The target is Replication factor A protein 3 from Gigasporaceae, possibly a single domain of it.

Target sequence: MSSENPRSPRINSALRAKYRGETVRLIGKVLEASSKTAKLEASDKGQVQVVLKPGLDEPLNPESYIEVIGRVNDDLSIKEYNHLAIRDPFDLEAYDLAVQLWQRYPNIF

Starting nanobody, numbered sequentially along the chain: QVQLVESGGGLVQPGRSLRLSCAASGYTISNSVAAWYRQAPGKQRELVASISSGGNTIYADSVKGRFTISRDNGKNTVYLQMNSLKPEDTAVYYCNVNFGRYWGQGTQVTVSS

Predicted structure:
């Protein structure tokens, strides 16, 4: 029996359109970053612009993996609320298979 | 130092059952997401089952009704009960925890007459 406290959906780049205006979780590889924005390669290989929250102490490293929690803007960029670094090698292809299946219950996983 | 060790694979005839185990060390699986993937030679990897941190489960259509994923937090172990096995289930089975972060080395399941 599911909890009444749903988690934000885990998405890939293609799913952003479904979740405009909603808070989502997206894992991607950093392709480029500045103090204000980052471009990620999501699990389906799509590129996603992220508007980083102010006050980032260190710039994101290209080729590293992060999980972004944020709101999908109308232009499909994501406004970051928070991010978490993933320090081990991460298998985006395997993750995308899970994202696709988890769409049946997007607020649970 | 995180290790996931799968066991329970083998050669079985169609219609038989196997139970796979994935024992974790160096990582506590309680309240984590776990999954079983499989890959046959020359085929794409497939996610067969996933269990959420809250214990909810989801299955690929190809195994629904035949396979059951479960977790025993006291033993720090994830299971896959595989019933009514078919030749199409032949593959190396891999467990995965923490959303793809930690993987086992795989256990071979062969279903053959």
């Amino acid at each position: 029996m599911s909890s009444e406290n749903p988690r934000s959906p885990r998405i890939n780049s293609a799913l952003r359109a479904k979740y405009r205006g909603e808070t989502v979780r997206l894992i991607g590889k950093v392709l480029e970053a500045s103090s204000k924005t980052a471009k990620l390669e999501a699990s389906d290989k799509g590129q996603v612009q992220v508007v980083l929250k102010p006050g980032l102490d260190e710039p994101l490293n290209p080729e590293s993996y992060i999980e972004v929690i944020g709101r999908v803007n109308d232009d499909l960029s994501i406004k970051e609320y928070n991010h978490l670094a993933i320090r081990d090698p991460f298998d985006l292809e395997a993750y995308d298979l899970a994202v696709q299946l988890w769409q049946r219950y997007p607020n649970i996983f | 130092q995180v290790q996931l060790v799968e066991s329970g694979g083998g050669l079985v005839q169609p219609g038989r059952s196997l139970r796979l185990s994935c024992a974790a060390s160096g990582y506590t699986i309680s309240n984590s997401v776990a999954a079983w993937y499989r890959q046959a030679p020359g085929k794409q990897r497939e996610l067969v089952a996933s269990i959420s941190s809250g214990g909810n489960t989801i299955y690929a259509d190809s195994v629904k009704g035949r396979f059951t994923i479960s977790r025993d937090n006291g033993k720090n172990t994830v299971y896959l009960q595989m019933n009514s096995l078919k030749p199409e289930d032949t593959a190396v089975y891999y467990c995965n925890v923490n959303f793809g972060r930690y993987w086992g080395q795989g256990t071979q399941v062969t279903v053959s007459s």

All structures and outcomes here come from computer prediction, and none has been tested in the laboratory.

The first design changes the binder's serine 50 to isoleucine and isoleucine 58 to valine, both in CDR2. Modelled with the target, it appears a far weaker binder than the starting design, which remains the template, the best design so far. Ser50 hydrogen-bonds to the target's Trp102, while Ile58 lies against the target's Leu101, Arg104, Tyr105 and Phe109. The variant gives up a hydroxyl, shortens a hydrophobic side chain and finds no reliable pose. Either change could be responsible.

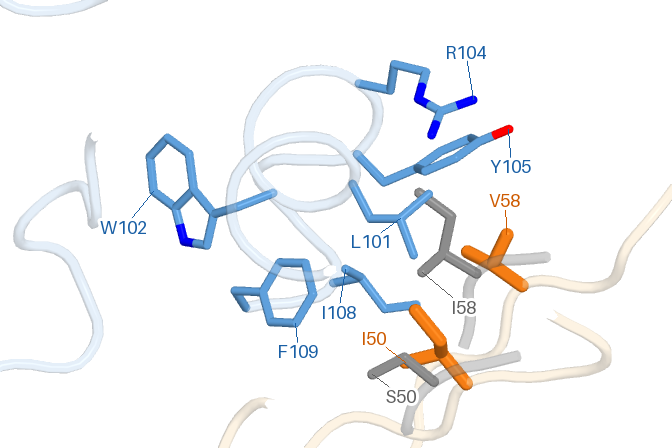
Isoleucine 58 to valine and serine 50 to isoleucine, with old side chains gray, new ones orange, and target residues including Trp102 and Tyr105 blue. These views use one predicted model apiece and draw its polar contacts as dashes; the discussion ignores those that don't recur across predictions.

Changing isoleucine 58 to threonine, by itself, sharply weakens predicted affinity. No dependable model of the complex emerges. Threonine is branched like isoleucine but smaller and polar, so it probably covers the target's Leu101, Tyr105 and Phe109 poorly.

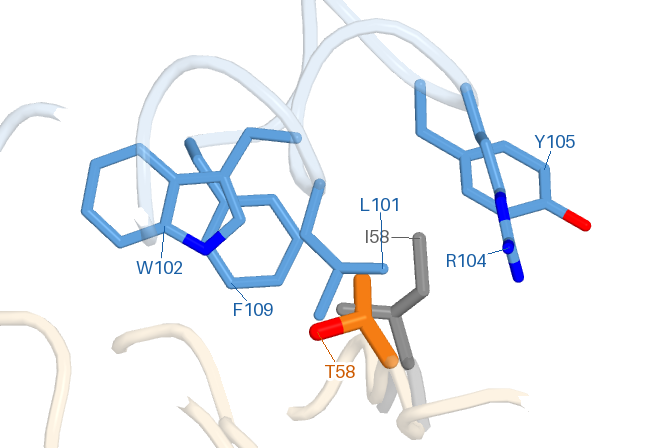
Isoleucine 58 to threonine, laid onto the template's pose beside the target's Leu101, Tyr105 and Phe109.

For asparagine 56 to phenylalanine, also in CDR2, the computed verdict is a gain. Asparagine touches only the target's Ile108, whereas the ring also reaches Tyr105 and Phe109. Covering more of this hydrophobic loop plausibly helps, even though the binder's Ser50 loses its packing against Trp102, keeping the hydrogen bond. This design becomes the template.

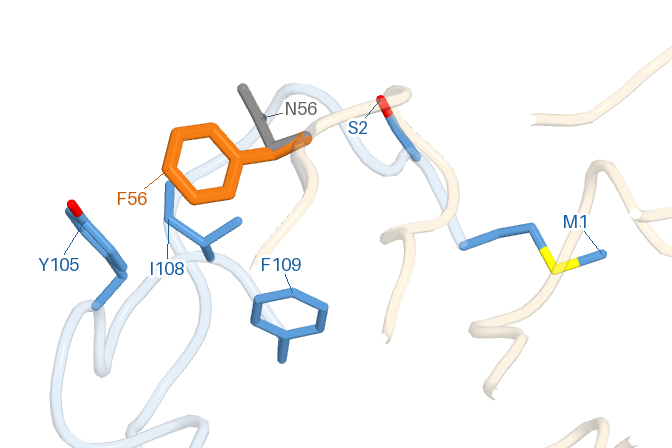
Asparagine 56 to phenylalanine, with the target's Tyr105, Ile108 and Phe109.

If serine 50 goes to asparagine and glycine 100 to asparagine, the binder is expected to bind much worse. In the template, Ser50 bonds to the target's Trp102, and Gly100, in CDR3, just grazes Phe90 and Asp91. Both replacements need more room, which may be lacking, but the variant's placement is too uncertain to show where the trouble lies.

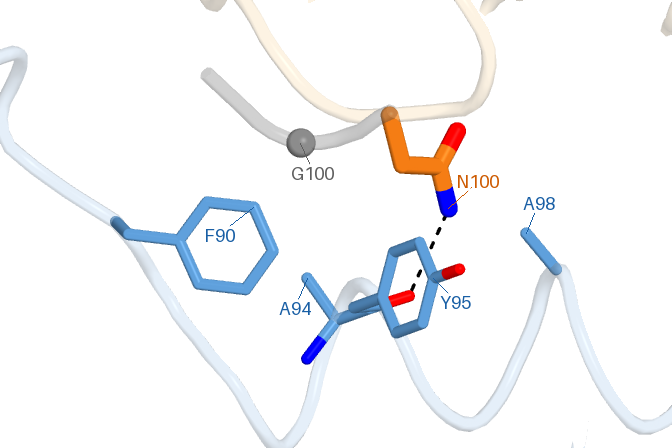
Glycine 100 to asparagine, near the target's Phe90, Ala94 and Tyr95.

With tyrosine 59 to leucine in CDR2, the binder is predicted to perform like the template. Tyr59 hydrogen-bonds to the target's Arg104 through its backbone, while leucine only brushes Leu101 and Arg104. The neighbouring Ile58 trades contact with Arg104 for Trp102, and the binder's Arg101 loses touch with Phe90. The tyrosine ring seems to contribute little, and the template stays as it is.

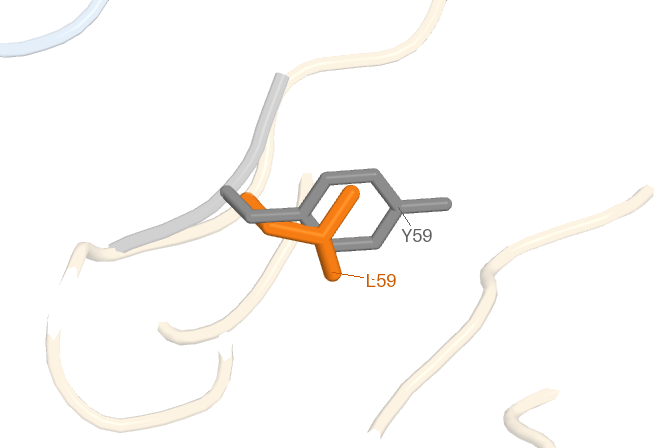
Tyrosine 59 to leucine, with no target residue close enough to be drawn.

The next design pairs valine 33 to leucine in CDR1 with asparagine 98 to glycine in CDR3, which badly hurts modelled binding. Val33 rests on the target's Trp102 and Phe109, while Asn98 has no steady contact with the target. Leucine might crowd those rings, or glycine might loosen CDR3. With no trustworthy pose, the two explanations cannot be separated.

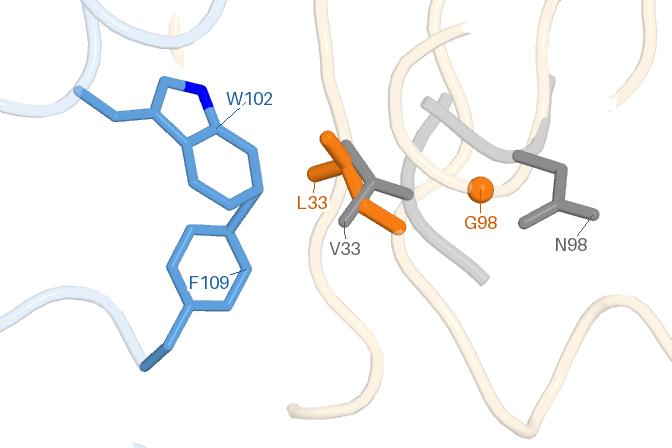
Valine 33 to leucine and asparagine 98 to glycine, with the target's Trp102 and Phe109.

The variant carrying phenylalanine 99 to aspartate and arginine 101 to valine, both in CDR3, looks a much weaker binder when modelled. Phe99 sits against the target's Arg10, Tyr95 and Trp102. The binder's Arg101 forms a salt bridge with Asp88 and leans on Phe90. The variant cannot be placed with confidence. Burying a carboxylate among aromatic rings is usually costly, but the salt bridge is removed at the same time.

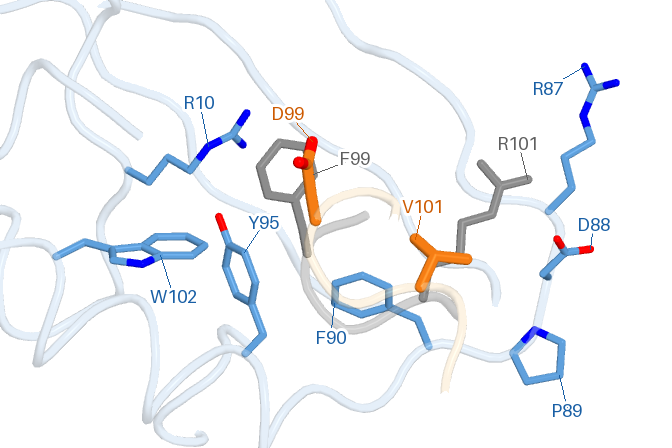
Phenylalanine 99 to aspartate and arginine 101 to valine, laid onto the template's pose near the target's Asp88, Phe90, Tyr95 and Trp102.

Changing serine 50 to valine together with phenylalanine 99 to valine greatly lowers predicted affinity, leaving no settled pose. Both original residues meet the target's Trp102, one by a hydrogen bond and the other by packing. Valine cannot make that bond at 50 and fills less space at 99, so the pair may undermine the hold on this tryptophan from two sides.

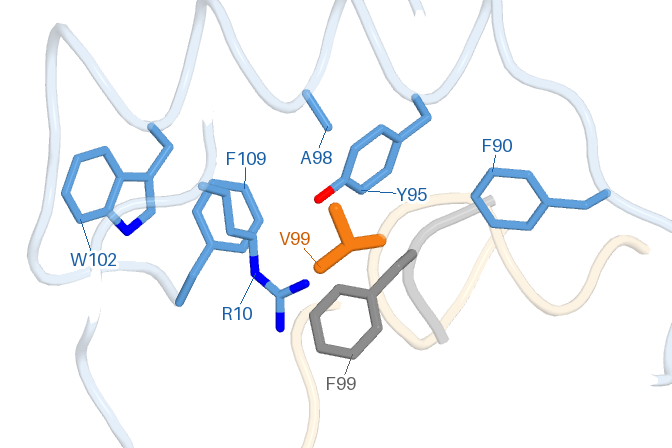
Phenylalanine 99 to valine, with the target's Arg10, Tyr95 and Trp102.

For phenylalanine 99 to isoleucine with arginine 101 to glutamine, the prediction is a gain. Ile99 keeps contact with the target's Tyr95 and Trp102 but lets go of Arg10. Gln101 still lies on Phe90 and replaces the Asp88 salt bridge with a hydrogen bond to the backbone of Arg87. Between them, the binder's Gly100 gains a backbone-to-backbone hydrogen bond with the target's Asp91. CDR3 seems to seat better against this target loop, although neither change can take the credit alone. Both join Phe56 in the new template.

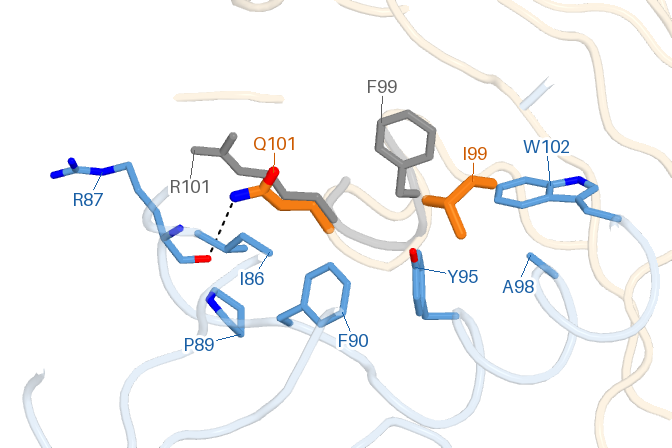
Phenylalanine 99 to isoleucine and arginine 101 to glutamine, with the target's Arg87, Phe90, Tyr95 and Trp102.

If isoleucine 58 becomes aspartate and isoleucine 99 becomes leucine, the binder is expected to bind far worse. No credible pose remains. Aspartate puts a charge where Ile58 covers the target's Leu101, Tyr105 and Phe109, making it the likelier culprit given the threonine result. Leucine is a milder swap against Tyr95 and Trp102, but its own effect is unknown.

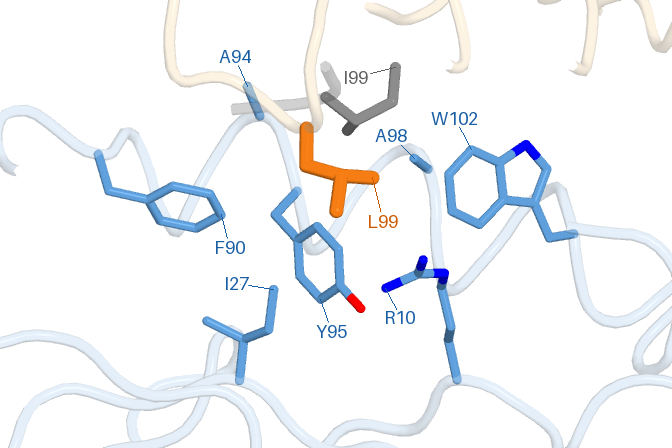
Isoleucine 99 to leucine, laid onto the template's pose near the target's Tyr95 and Trp102.

With valine 33 to asparagine alone, the binder falls far short of the template in the prediction, and its position on the target becomes uncertain. Valine offers a compact nonpolar surface to the target's Trp102 and Phe109. An amide there would probably shed water without finding good hydrogen-bond partners in return.

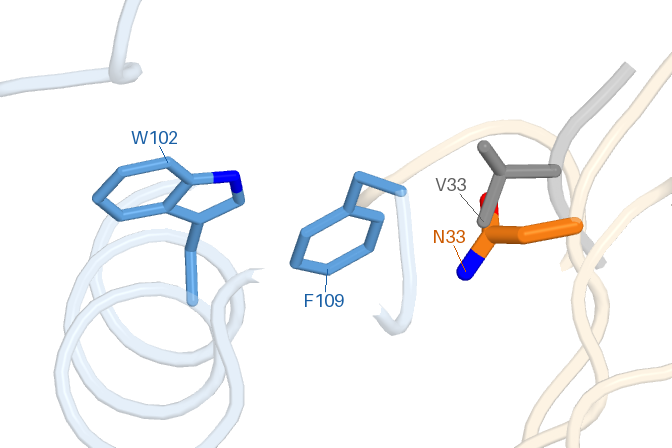
Valine 33 to asparagine, beside the target's Trp102 and Phe109.

Isoleucine 58 to threonine, now made on the current template, severely hurts computed binding. Again there is no convincing pose to replace the one in which Ile58 meets the target's Leu101, Arg104, Tyr105 and Phe109. The changes adopted at 56, 99 and 101 do not make up for it, which suggests that Ile58 is an anchor.

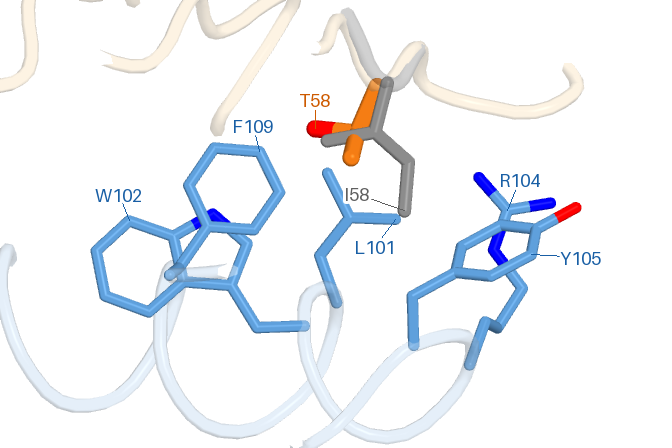
Isoleucine 58 to threonine, laid onto the current template's pose among the target's Leu101, Arg104, Tyr105 and Phe109.

The serine 50 to asparagine variant, modelled in the complex, appears a weaker binder. Asparagine keeps the hydrogen bond to the target's Trp102 and adds contact with Phe109. However, the binder's Val33 comes away from Trp102, and Ile58 from Arg104, so the larger side chain probably displaces its neighbours. The loss is smaller than when this change came with asparagine at 100, hinting that both mattered then, though the templates differ.

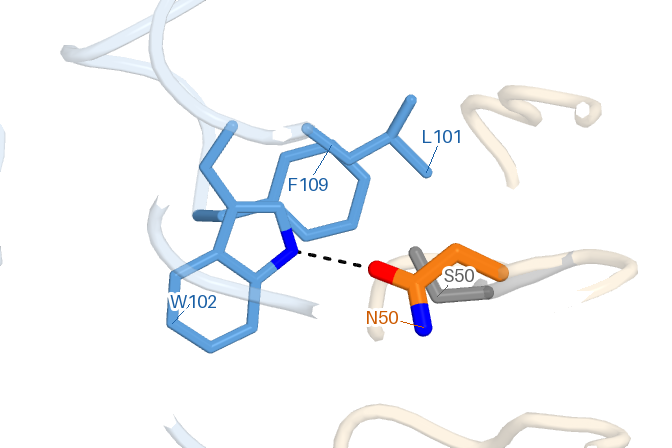
Serine 50 to asparagine, with the target's Leu101, Trp102 and Phe109.

Changing phenylalanine 56 to serine and isoleucine 99 back to phenylalanine weakens predicted affinity. Ser56 retains only the target's Ile108, losing Tyr105 and Phe109. Phe99 keeps Tyr95 and picks up Arg10 and Phe109 in place of Trp102. The binder's Val33, Ser52 and Ile58 all lose Phe109, while Ser52 and Ile58 gain Trp102, and Gln101 bonds to the backbone of Pro89. This broad rearrangement may explain the loss, but it cannot be pinned on either change.

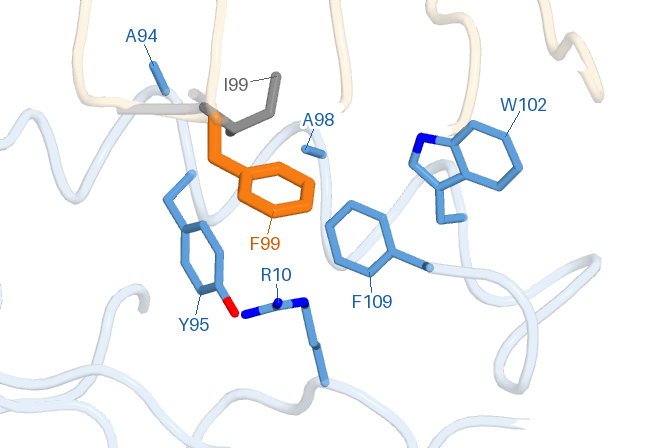
Isoleucine 99 to phenylalanine, with the target's Arg10, Tyr95, Trp102 and Phe109.

For glycine 100 to phenylalanine, the computed verdict is a large loss, with no reliable arrangement of the complex. The template's Gly100 comes close enough to the target's Asp91 for their backbones to hydrogen-bond. That approach probably leaves little room for a side chain, which also fits the earlier design with asparagine here.

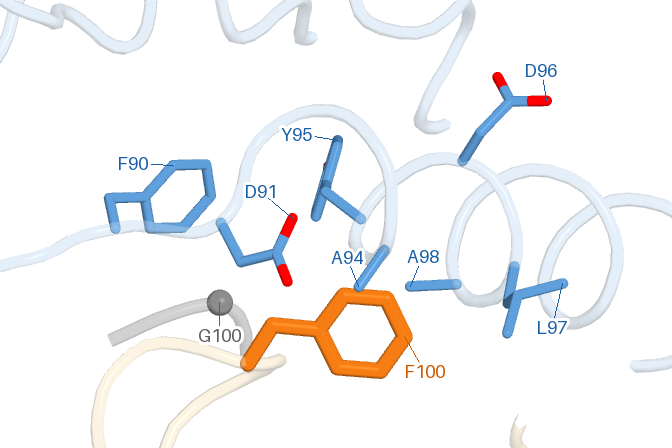
Glycine 100 to phenylalanine, near the target's Phe90, Asp91, Ala94 and Tyr95.

If glutamine 101 is changed to tryptophan, the binder is expected to bind much worse. Glutamine bonds to the backbone of the target's Arg87 while resting on Phe90, and the variant yields no clear pose. Both arginine and glutamine have slender, flexible chains with polar tips, so a broad, rigid ring may be unable to follow this loop as they do.

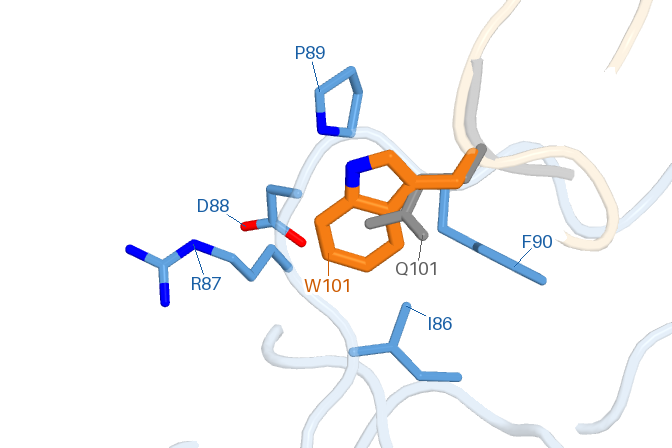
Glutamine 101 to tryptophan, laid onto the template's pose beside the target's Arg87, Asp88 and Phe90.

With valine 33 to proline, the binder is predicted to perform about as well as the template, which is retained. Proline rests on the target's Trp102 and Phe109 just as valine does. Both are compact and nonpolar, which seems to be what matters, given how the designs with the polar asparagine and the longer leucine fare.

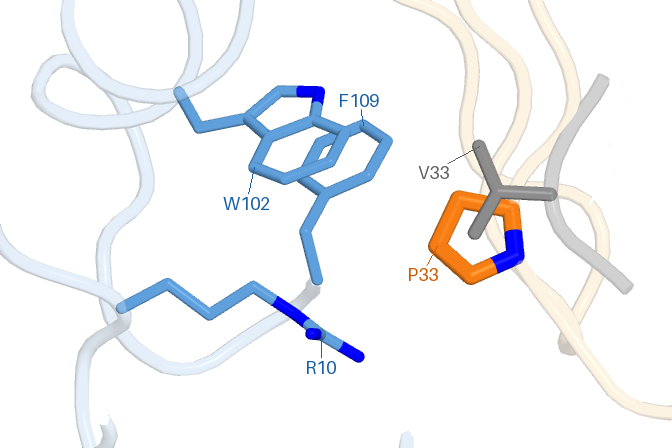
Valine 33 to proline, with the target's Trp102 and Phe109.

Phenylalanine 56 to aspartate neither helps nor hurts modelled binding appreciably, so the template keeps its phenylalanine. Aspartate loses the target's Tyr105 and Phe109, holds on to Ile108 and forms a hydrogen bond with Ser3, while the binder's Ser50 gains contact with Phe109. These new contacts may offset the lost packing. An aromatic ring therefore seems to be just one way of using this position.

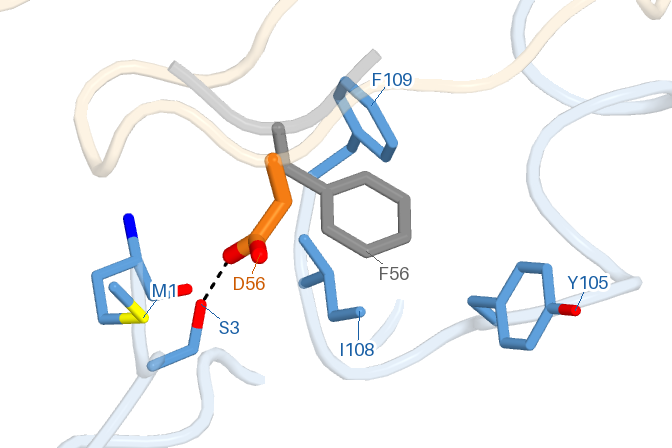
Phenylalanine 56 to aspartate, with the target's Ser3, Tyr105, Ile108 and Phe109.

The best design overall carries asparagine 56 to phenylalanine, phenylalanine 99 to isoleucine and arginine 101 to glutamine. It is predicted to bind far better than the starting nanobody, and its interface is modelled with confidence.

Final sequence: QVQLVESGGGLVQPGRSLRLSCAASGYTISNSVAAWYRQAPGKQRELVASISSGGFTIYADSVKGRFTISRDNGKNTVYLQMNSLKPEDTAVYYCNVNIGQYWGQGTQVTVSS

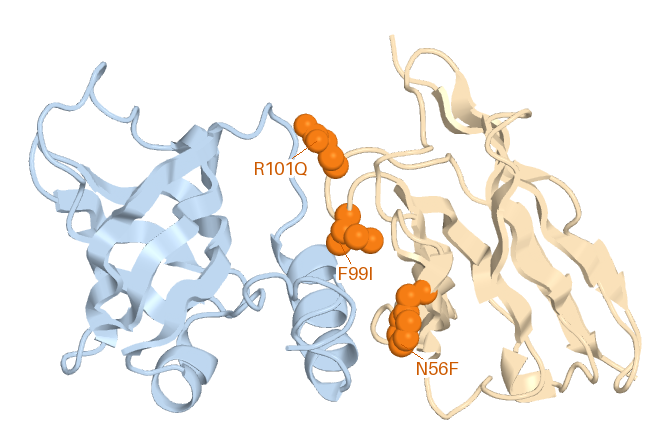
The whole final complex, with the target pale blue, the binder pale orange and the side chains that differ from the start as orange spheres.

The predictions favor a binder that fits closely over the target's hydrophobic helix face and the loop after it, especially Tyr95, Leu101, Trp102, Tyr105 and Phe109. On the binder, that means isoleucine at 58, a compact nonpolar valine or proline at 33, and a small serine at 50 to hydrogen-bond with Trp102. Along the target's loop from Arg87 to Asp91, they favor Ile99 and Gln101 as a pair, with glycine between them so that the backbones can meet. Position 56 is more forgiving, with phenylalanine beating asparagine and aspartate doing about as well as phenylalanine, and 59 accepts leucine as well as tyrosine.

The binder's framework also contributes, although no design tests it. Tyr37, Leu47 and Trp103 cover the target's helix around Ala94 and Leu97, Arg45 forms salt bridges with the target's Asp91 and Glu93, and Asp61 pairs with its Arg104. The predictions argue against polar replacements at 33 and 58, larger side chains at 50 and 100, and a bulky ring at 101.